Biochemist: The site on this putative Flp pilus-assembly TadG-like N-terminal domain-containing protein from an unclassified Arthrobacter is a greasy helix that turns polar farther along. How does a binder cover both chemistries?

The target is: MLVVTVVLAVSSVYIGHKKLLSVADGAALAAADTYSIDVDSGGTTTPLPSLQDARVEESASGYLVATGAAARFDQLTVDPATGTADGRTARVVLTAVVRPPIVNFLVPDGIPIVVQADARAQLVR

The starting minibinder is: ESELIKSLIKIAAIAGGSPIAVSAVEIVQELLEIDDEKRRLRREYLAEAESREEREEAIRRLSKIMKALDRIEFELLRRLVEIAREAAEEEQ

Computed backbone of the complex, before any changes:
């Protein structure tokens, strides 16, 4: 009946959101590993990791390709908000559309989702 | 966030506002809030730690809070499965 269909559709949207967030977490961790060391930071002997917007986006996109994430989601996109605000935390923002089979005939454009994941660059030495 | 919730409400309206469908939406809303809370806490606790001692303390406190949230999440997921079962039994 229609109620079962609706309950399954609502559950499927949550599952899709959680799966996309898991992908974003992986991408953020991978992007945090692209840091560079700022050796000119005031002449101190304690270098700080430094991330760059373009490298975070590039790494996140590469992660999506390497893991085949685009095949698991419709319209998977790395949002332009991806990058780093402070040079130390990688921020990955992904967008996609979830189309549960049950809802496709009722919501043919699908259900858009946006997730954000953060990972802090750390000097592990 | 709010756009996803609006979509869920539209989906529940297809079932005519059935109490079962509304309960499923409410549970998913709580699950999404838990996900947001976990990410917010992780960001806040670790971003403000400036020393090794502060980071270790933040990790310990974060671990305790995450375990509590994981238990709530697990309970909500169990309820969602039961709601789906109840809906399926009514259909038969």
């Amino acid at each position: 009946m229609l109620v079962v269909t609706v309950v399954l559709a609502v559950s499927s949207v949550y599952i899709g959101h959680k799966k996309l967030l898991s992908v974003a977490d992986g991408a953020a961790l991978a992007a945090a590993d692209t840091y560079s060391i700022d050796v000119d930071s005031g002449g101190t002997t304690t270098p700080l990791p430094s991330l760059q917007d373009a490298r975070v986006e590039e790494s996140a996109s590469g992660y999506l390709v390497a893991t085949g994430a685009a095949a698991r989601f419709d319209q998977l996109t790395v949002d332009p908000a991806t990058g780093t605000a402070d040079g130390r935390t990688a921020r990955v923002v992904l967008t996609a559309v979830v189309r549960p089979p049950i809802v496709n005939f009722l919501v043919p454009d699908g259900i858009p989702i946006v997730v954000q994941a953060d990972a802090r660059a750390q000097l592990v030495r | 966030e709010s756009e996803l919730i609006k979509s869920l409400i539209k989906i529940a309206a297809i079932a005519g506002g059935s109490p079962i469908a509304v309960s499923a939406v409410e549970i998913v809303q709580e699950l999404l809030e838990i996900d947001d809370e976990k990410r917010r806490l992780r960001r806040e606790y670790l971003a403000e730690a400036e020393s090794r001692e502060e980071r270790e303390e933040a990790i310990r406190r974060l671990s305790k809070i995450m375990k509590a949230l994981d238990r709530i999440e697990f309970e909500l997921l169990r309820r969602l499965v039961e709601i789906a079962r109840e809906a399926a039994e009514e259909e038969q």

Structural biologist: It lays nonpolar side chains along the target's valines and offers carboxylates to target Lys18. All structures and binding effects here are computed, reflecting a model's judgment of the interface rather than measurement.

Biochemist: What does the first step, I11M with L31T, do?

Structural biologist: It is predicted to impair binding severely. Binder Ile11 lies against target Val6, Val10 and Ile111, and binder Leu31 against target Tyr14. The variant has no reliable placement, and neither mutation can be blamed alone.

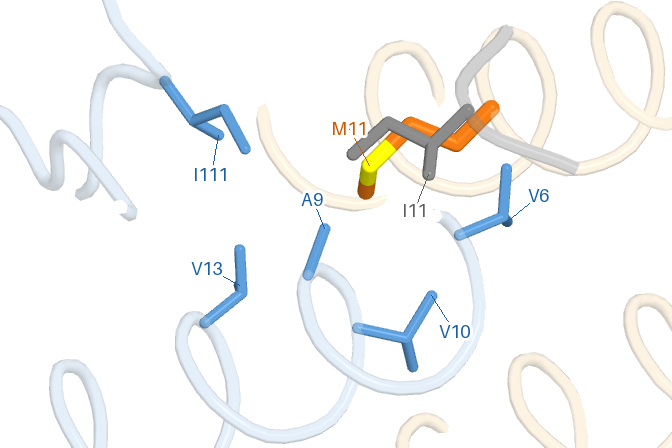
I11M beside target Val6, Val10 and Ile111, with the old side chain gray, the new one orange and target residues blue. Only one of the repeated predictions is pictured each time, with dashes for its possible hydrogen bonds; the discussion ignores those that don't recur across predictions.

Biochemist: And D35E, in the second helix?

Structural biologist: It scores level with the parent, our best design so far, which stays. The longer acid trades a salt bridge to target Lys18 for contact with Leu21.

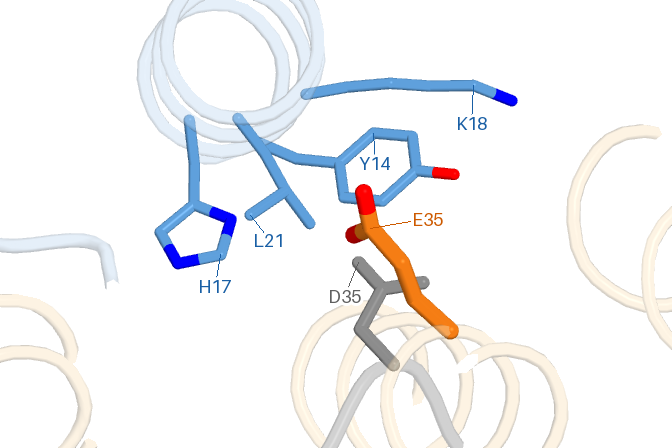
D35E with target Lys18 and Leu21.

Biochemist: What about I11Y with A87N?

Structural biologist: That scores far below the parent, with no dependable pose. Tyrosine may crowd binder Ile11's niche, or polar asparagine may suit target Val4 less than alanine does.

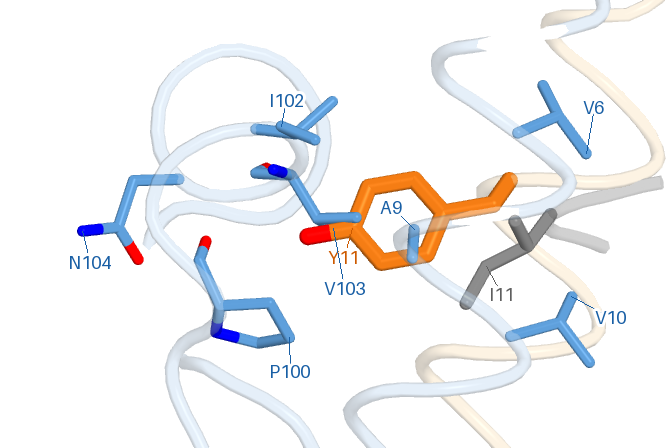
I11Y, laid onto the parent's pose, near target Val6, Ala9 and Val10.

Biochemist: V25W, in the second helix?

Structural biologist: It is predicted to destabilize the complex greatly. Binder Val25 rests on target Val10, and the variant cannot be placed with confidence. The indole is probably too large there.

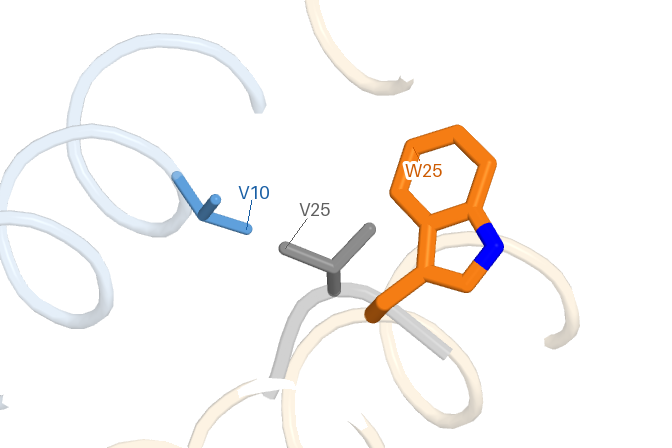
V25W with target Val10.

Biochemist: A24F together with L32V?

Structural biologist: The pair is predicted to be very damaging, leaving the pose uncertain. Phenylalanine adds bulk where binder Ala24 meets target Val7, while valine shortens a side chain reaching target Tyr14 and His17. Either could be responsible.

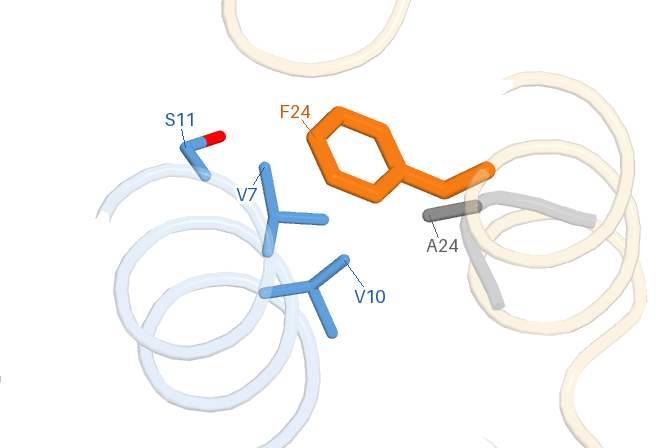
A24F with target Val7, Val10 and Ser11.

Biochemist: I14Y, in the first helix?

Structural biologist: It is predicted to improve binding and becomes the parent. The isoleucine touches target Leu2, Val6 and Leu106; tyrosine gives up Val6 but adds Val103 and Phe105. Its broad ring plausibly covers more of that nonpolar patch.

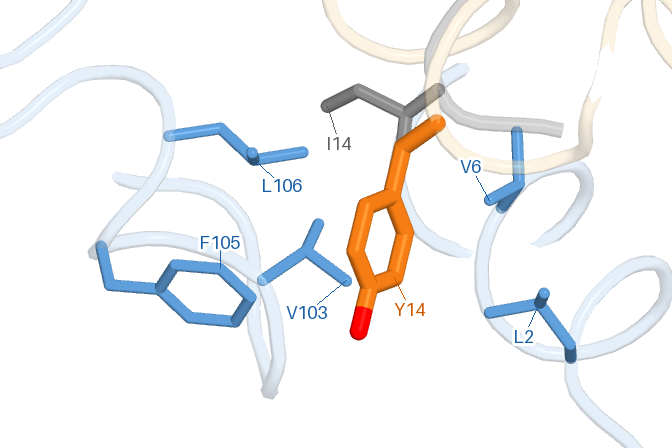
I14Y with target Leu2, Val103, Phe105 and Leu106.

Biochemist: A47G with E48D?

Structural biologist: They are predicted to be tolerated, without gain, so the parent stays. Neither original residue holds a steady target contact, and the glycine only grazes target Arg120.

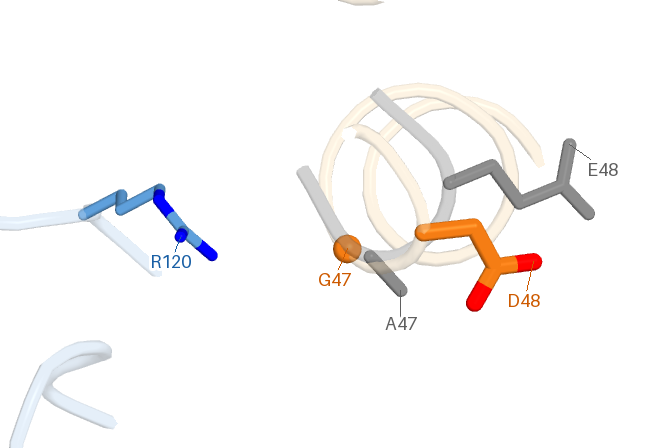
A47G and E48D with target Arg120.

Biochemist: A24S with A84E?

Structural biologist: This pair scores above the parent and is carried forward. Serine keeps the contact with target Val7. In the third helix, binder Ala84 only brushes Val7, whereas glutamate lies along target Val7 and Leu8 and hydrogen-bonds to Ser11. That suggests a useful match of nonpolar stem and polar tip, though neither mutation is isolated.

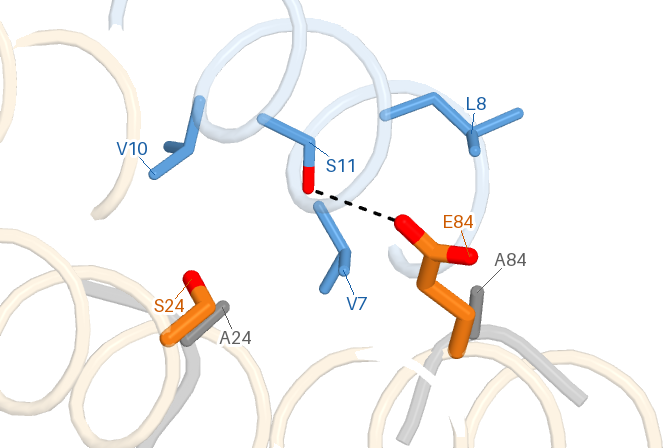
A84E and A24S with target Val7, Leu8 and Ser11.

Biochemist: S18F, in the loop after the first helix?

Structural biologist: It is predicted to impair binding sharply. Phenylalanine touches target Val3 as serine does, but the binder's first helix loses contacts with target Val3, Ile111 and Ile113. The ring may shift that helix, and new contacts from binder Arg39 apparently cannot compensate.

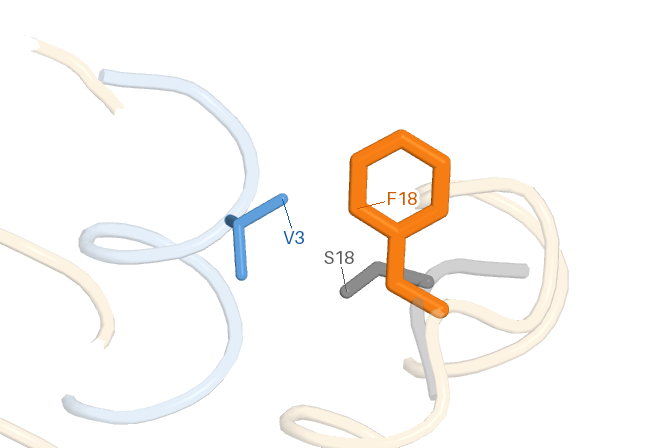
S18F with target Val3.

Biochemist: What does D35E do on this parent?

Structural biologist: Predicted binding is essentially unchanged, and Asp35 stays. Glutamate keeps the salt bridge to target Lys18 and the Leu21 contact, but loses a hydrogen bond to target Tyr14.

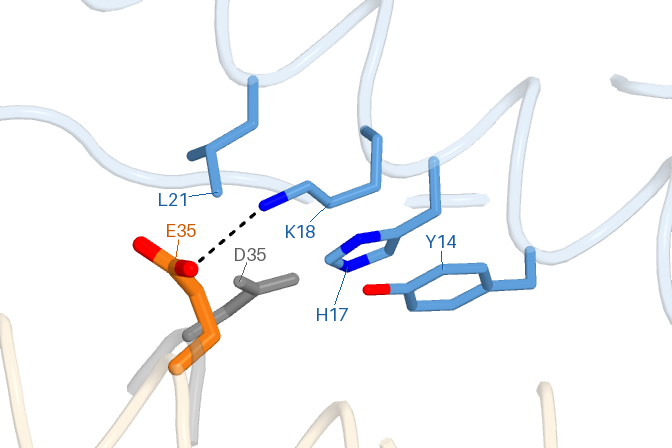
D35E with target Tyr14, Lys18 and Leu21.

Biochemist: A88I, near the binder's C-terminus?

Structural biologist: It scores alongside the parent and is not kept. Isoleucine makes fuller contact with target Val4 than alanine does, but that seems to add little at this edge.

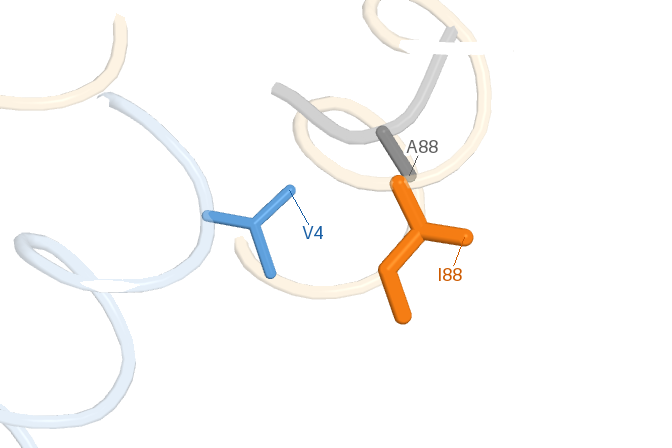
A88I with target Val4.

Biochemist: S24T with V28I?

Structural biologist: Together they score far below the parent. Threonine adds target Val10 to its Val7 contact, and isoleucine retains target Val10 and Tyr14. However, binder Ser18 loses target Val3, and binder Asp35 loses Leu21. Each mutation adds only a carbon, so the helices may already fit too closely for one or both.

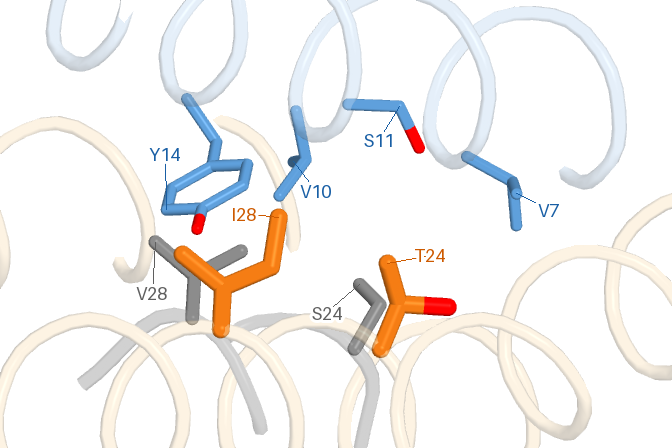
V28I and S24T with target Val7, Val10 and Tyr14.

Biochemist: K10E, a charge reversal?

Structural biologist: It is predicted to be neutral, so lysine stays. Binder Lys10 only skims target Leu106 and Val107, and glutamate makes no lasting contact.

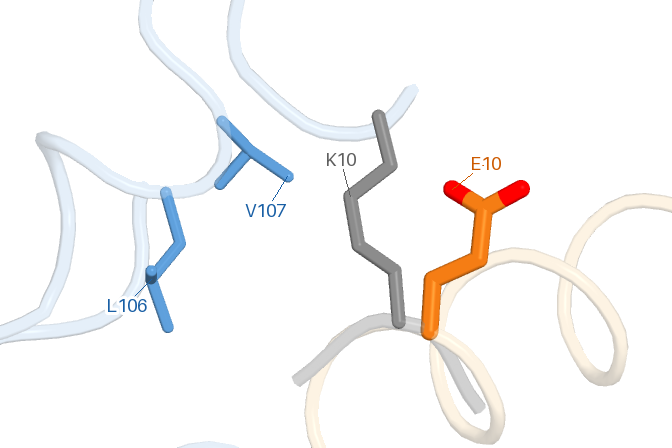
K10E with target Leu106 and Val107.

Biochemist: L31Q, in the second helix?

Structural biologist: It is predicted to destabilize the complex markedly. Glutamine still touches target Tyr14 and even hydrogen-bonds to it, but binder Val28 loses target Val10, and binder Leu32 loses that tyrosine. Leucine probably holds together a nonpolar cluster, which would also fit the earlier result involving threonine.

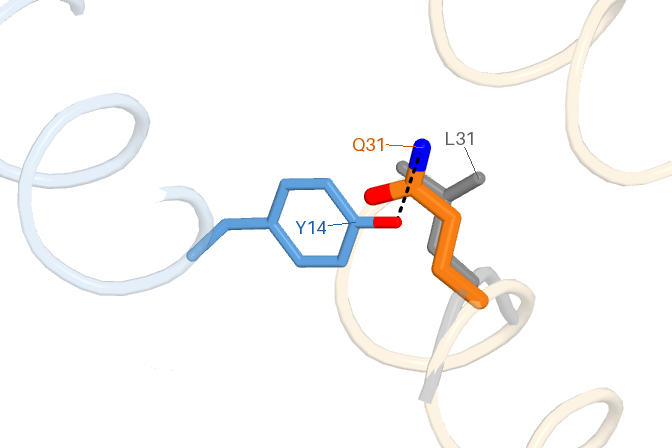
L31Q with target Tyr14.

Biochemist: E1S, S7R and S18H together?

Structural biologist: The trio is predicted to be advantageous and becomes the parent. Binder position 1 has no steady target contact either way. Arginine extends serine's contact with target Ile111 to Pro112, perhaps through its long aliphatic stem. Histidine keeps target Val3, so a ring can fit at position 18, possibly helped by being smaller and more polar than phenylalanine. Binder Tyr14 loses target Leu2 and Phe105, and no single mutation can take credit for the net gain.

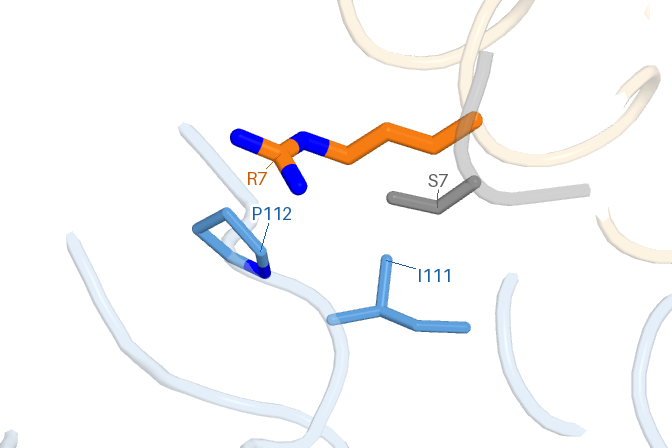
S7R with target Ile111 and Pro112.

Biochemist: E91S, at the end of the third helix?

Structural biologist: It is predicted to be tolerated but is not adopted. Glutamate hydrogen-bonds to the target backbone from Met1 through Val4, while serine reaches only Met1. The contacts don't explain why that loss costs so little.

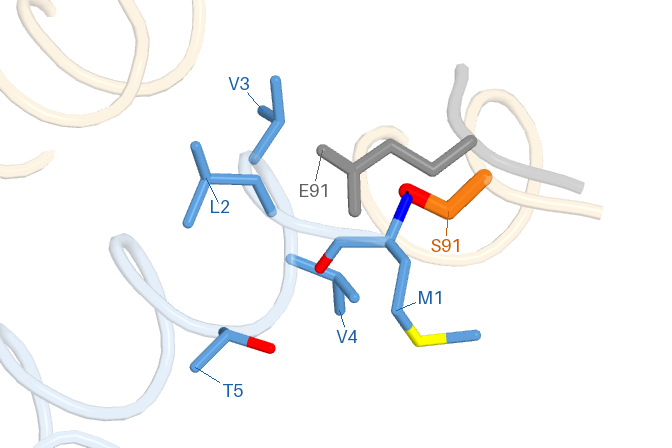
E91S with target Met1 through Val4.

Biochemist: And I11V?

Structural biologist: It scores about the same as the parent, which stays. Isoleucine's contacts with target Val6, Val107 and Ile111 become glancing with valine, yet a smaller branched side chain seems sufficient.

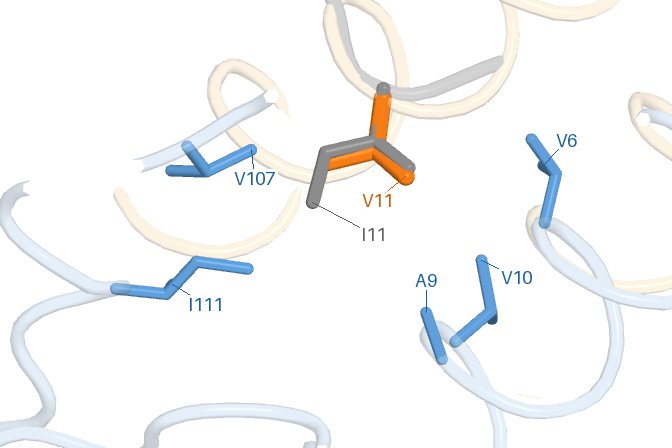
I11V with target Val6, Val107 and Ile111.

Biochemist: How about D35E in this background?

Structural biologist: No real change in binding is predicted, and aspartate remains. Both acids pair with target Lys18 and touch Leu21, so length appears to matter little.

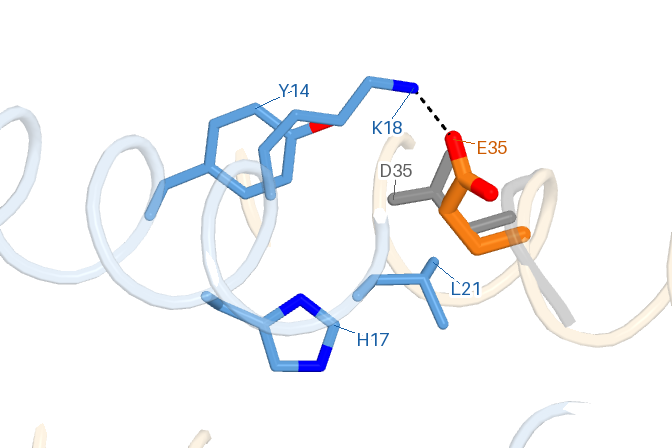
D35E with target Lys18 and Leu21.

Biochemist: Which design comes out best overall?

Structural biologist: The one carrying E1S, S7R, I14Y, S18H, A24S and A84E. It scores far above the start, with a confidently predicted interface.

Its sequence is: SSELIKRLIKIAAYAGGHPIAVSSVEIVQELLEIDDEKRRLRREYLAEAESREEREEAIRRLSKIMKALDRIEFELLRRLVEIEREAAEEEQ

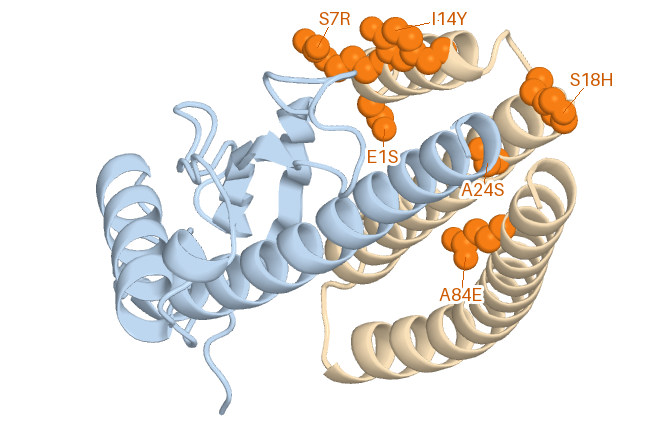
The final complex, with the target pale blue, the binder pale orange and side chains that differ from the start as orange spheres.

Biochemist: So what does this target want from a binder?

Structural biologist: The predictions favor a close-fitting nonpolar core: isoleucine or valine at binder position 11, valines at 25 and 28 against target Val10, and leucines at 31 and 32 against target Tyr14. Binder position 24, facing target Val7, does well with alanine or serine.

Around that core they favor binder Tyr14, which touches target Leu106 and hydrogen-bonds to its backbone in the final model. Within their combinations, they also favor binder Arg7 along target Ile111 and Pro112, His18 against target Val3, and Glu84 reaching target Ser11. Either acid serves at binder position 35, near target Lys18.

They disfavor tryptophan at binder position 25, phenylalanine at 18 and glutamine at 31, and, less certainly, extra bulk at 11, 24 or 28. A new contact seems worth little if it unsettles the packing around it.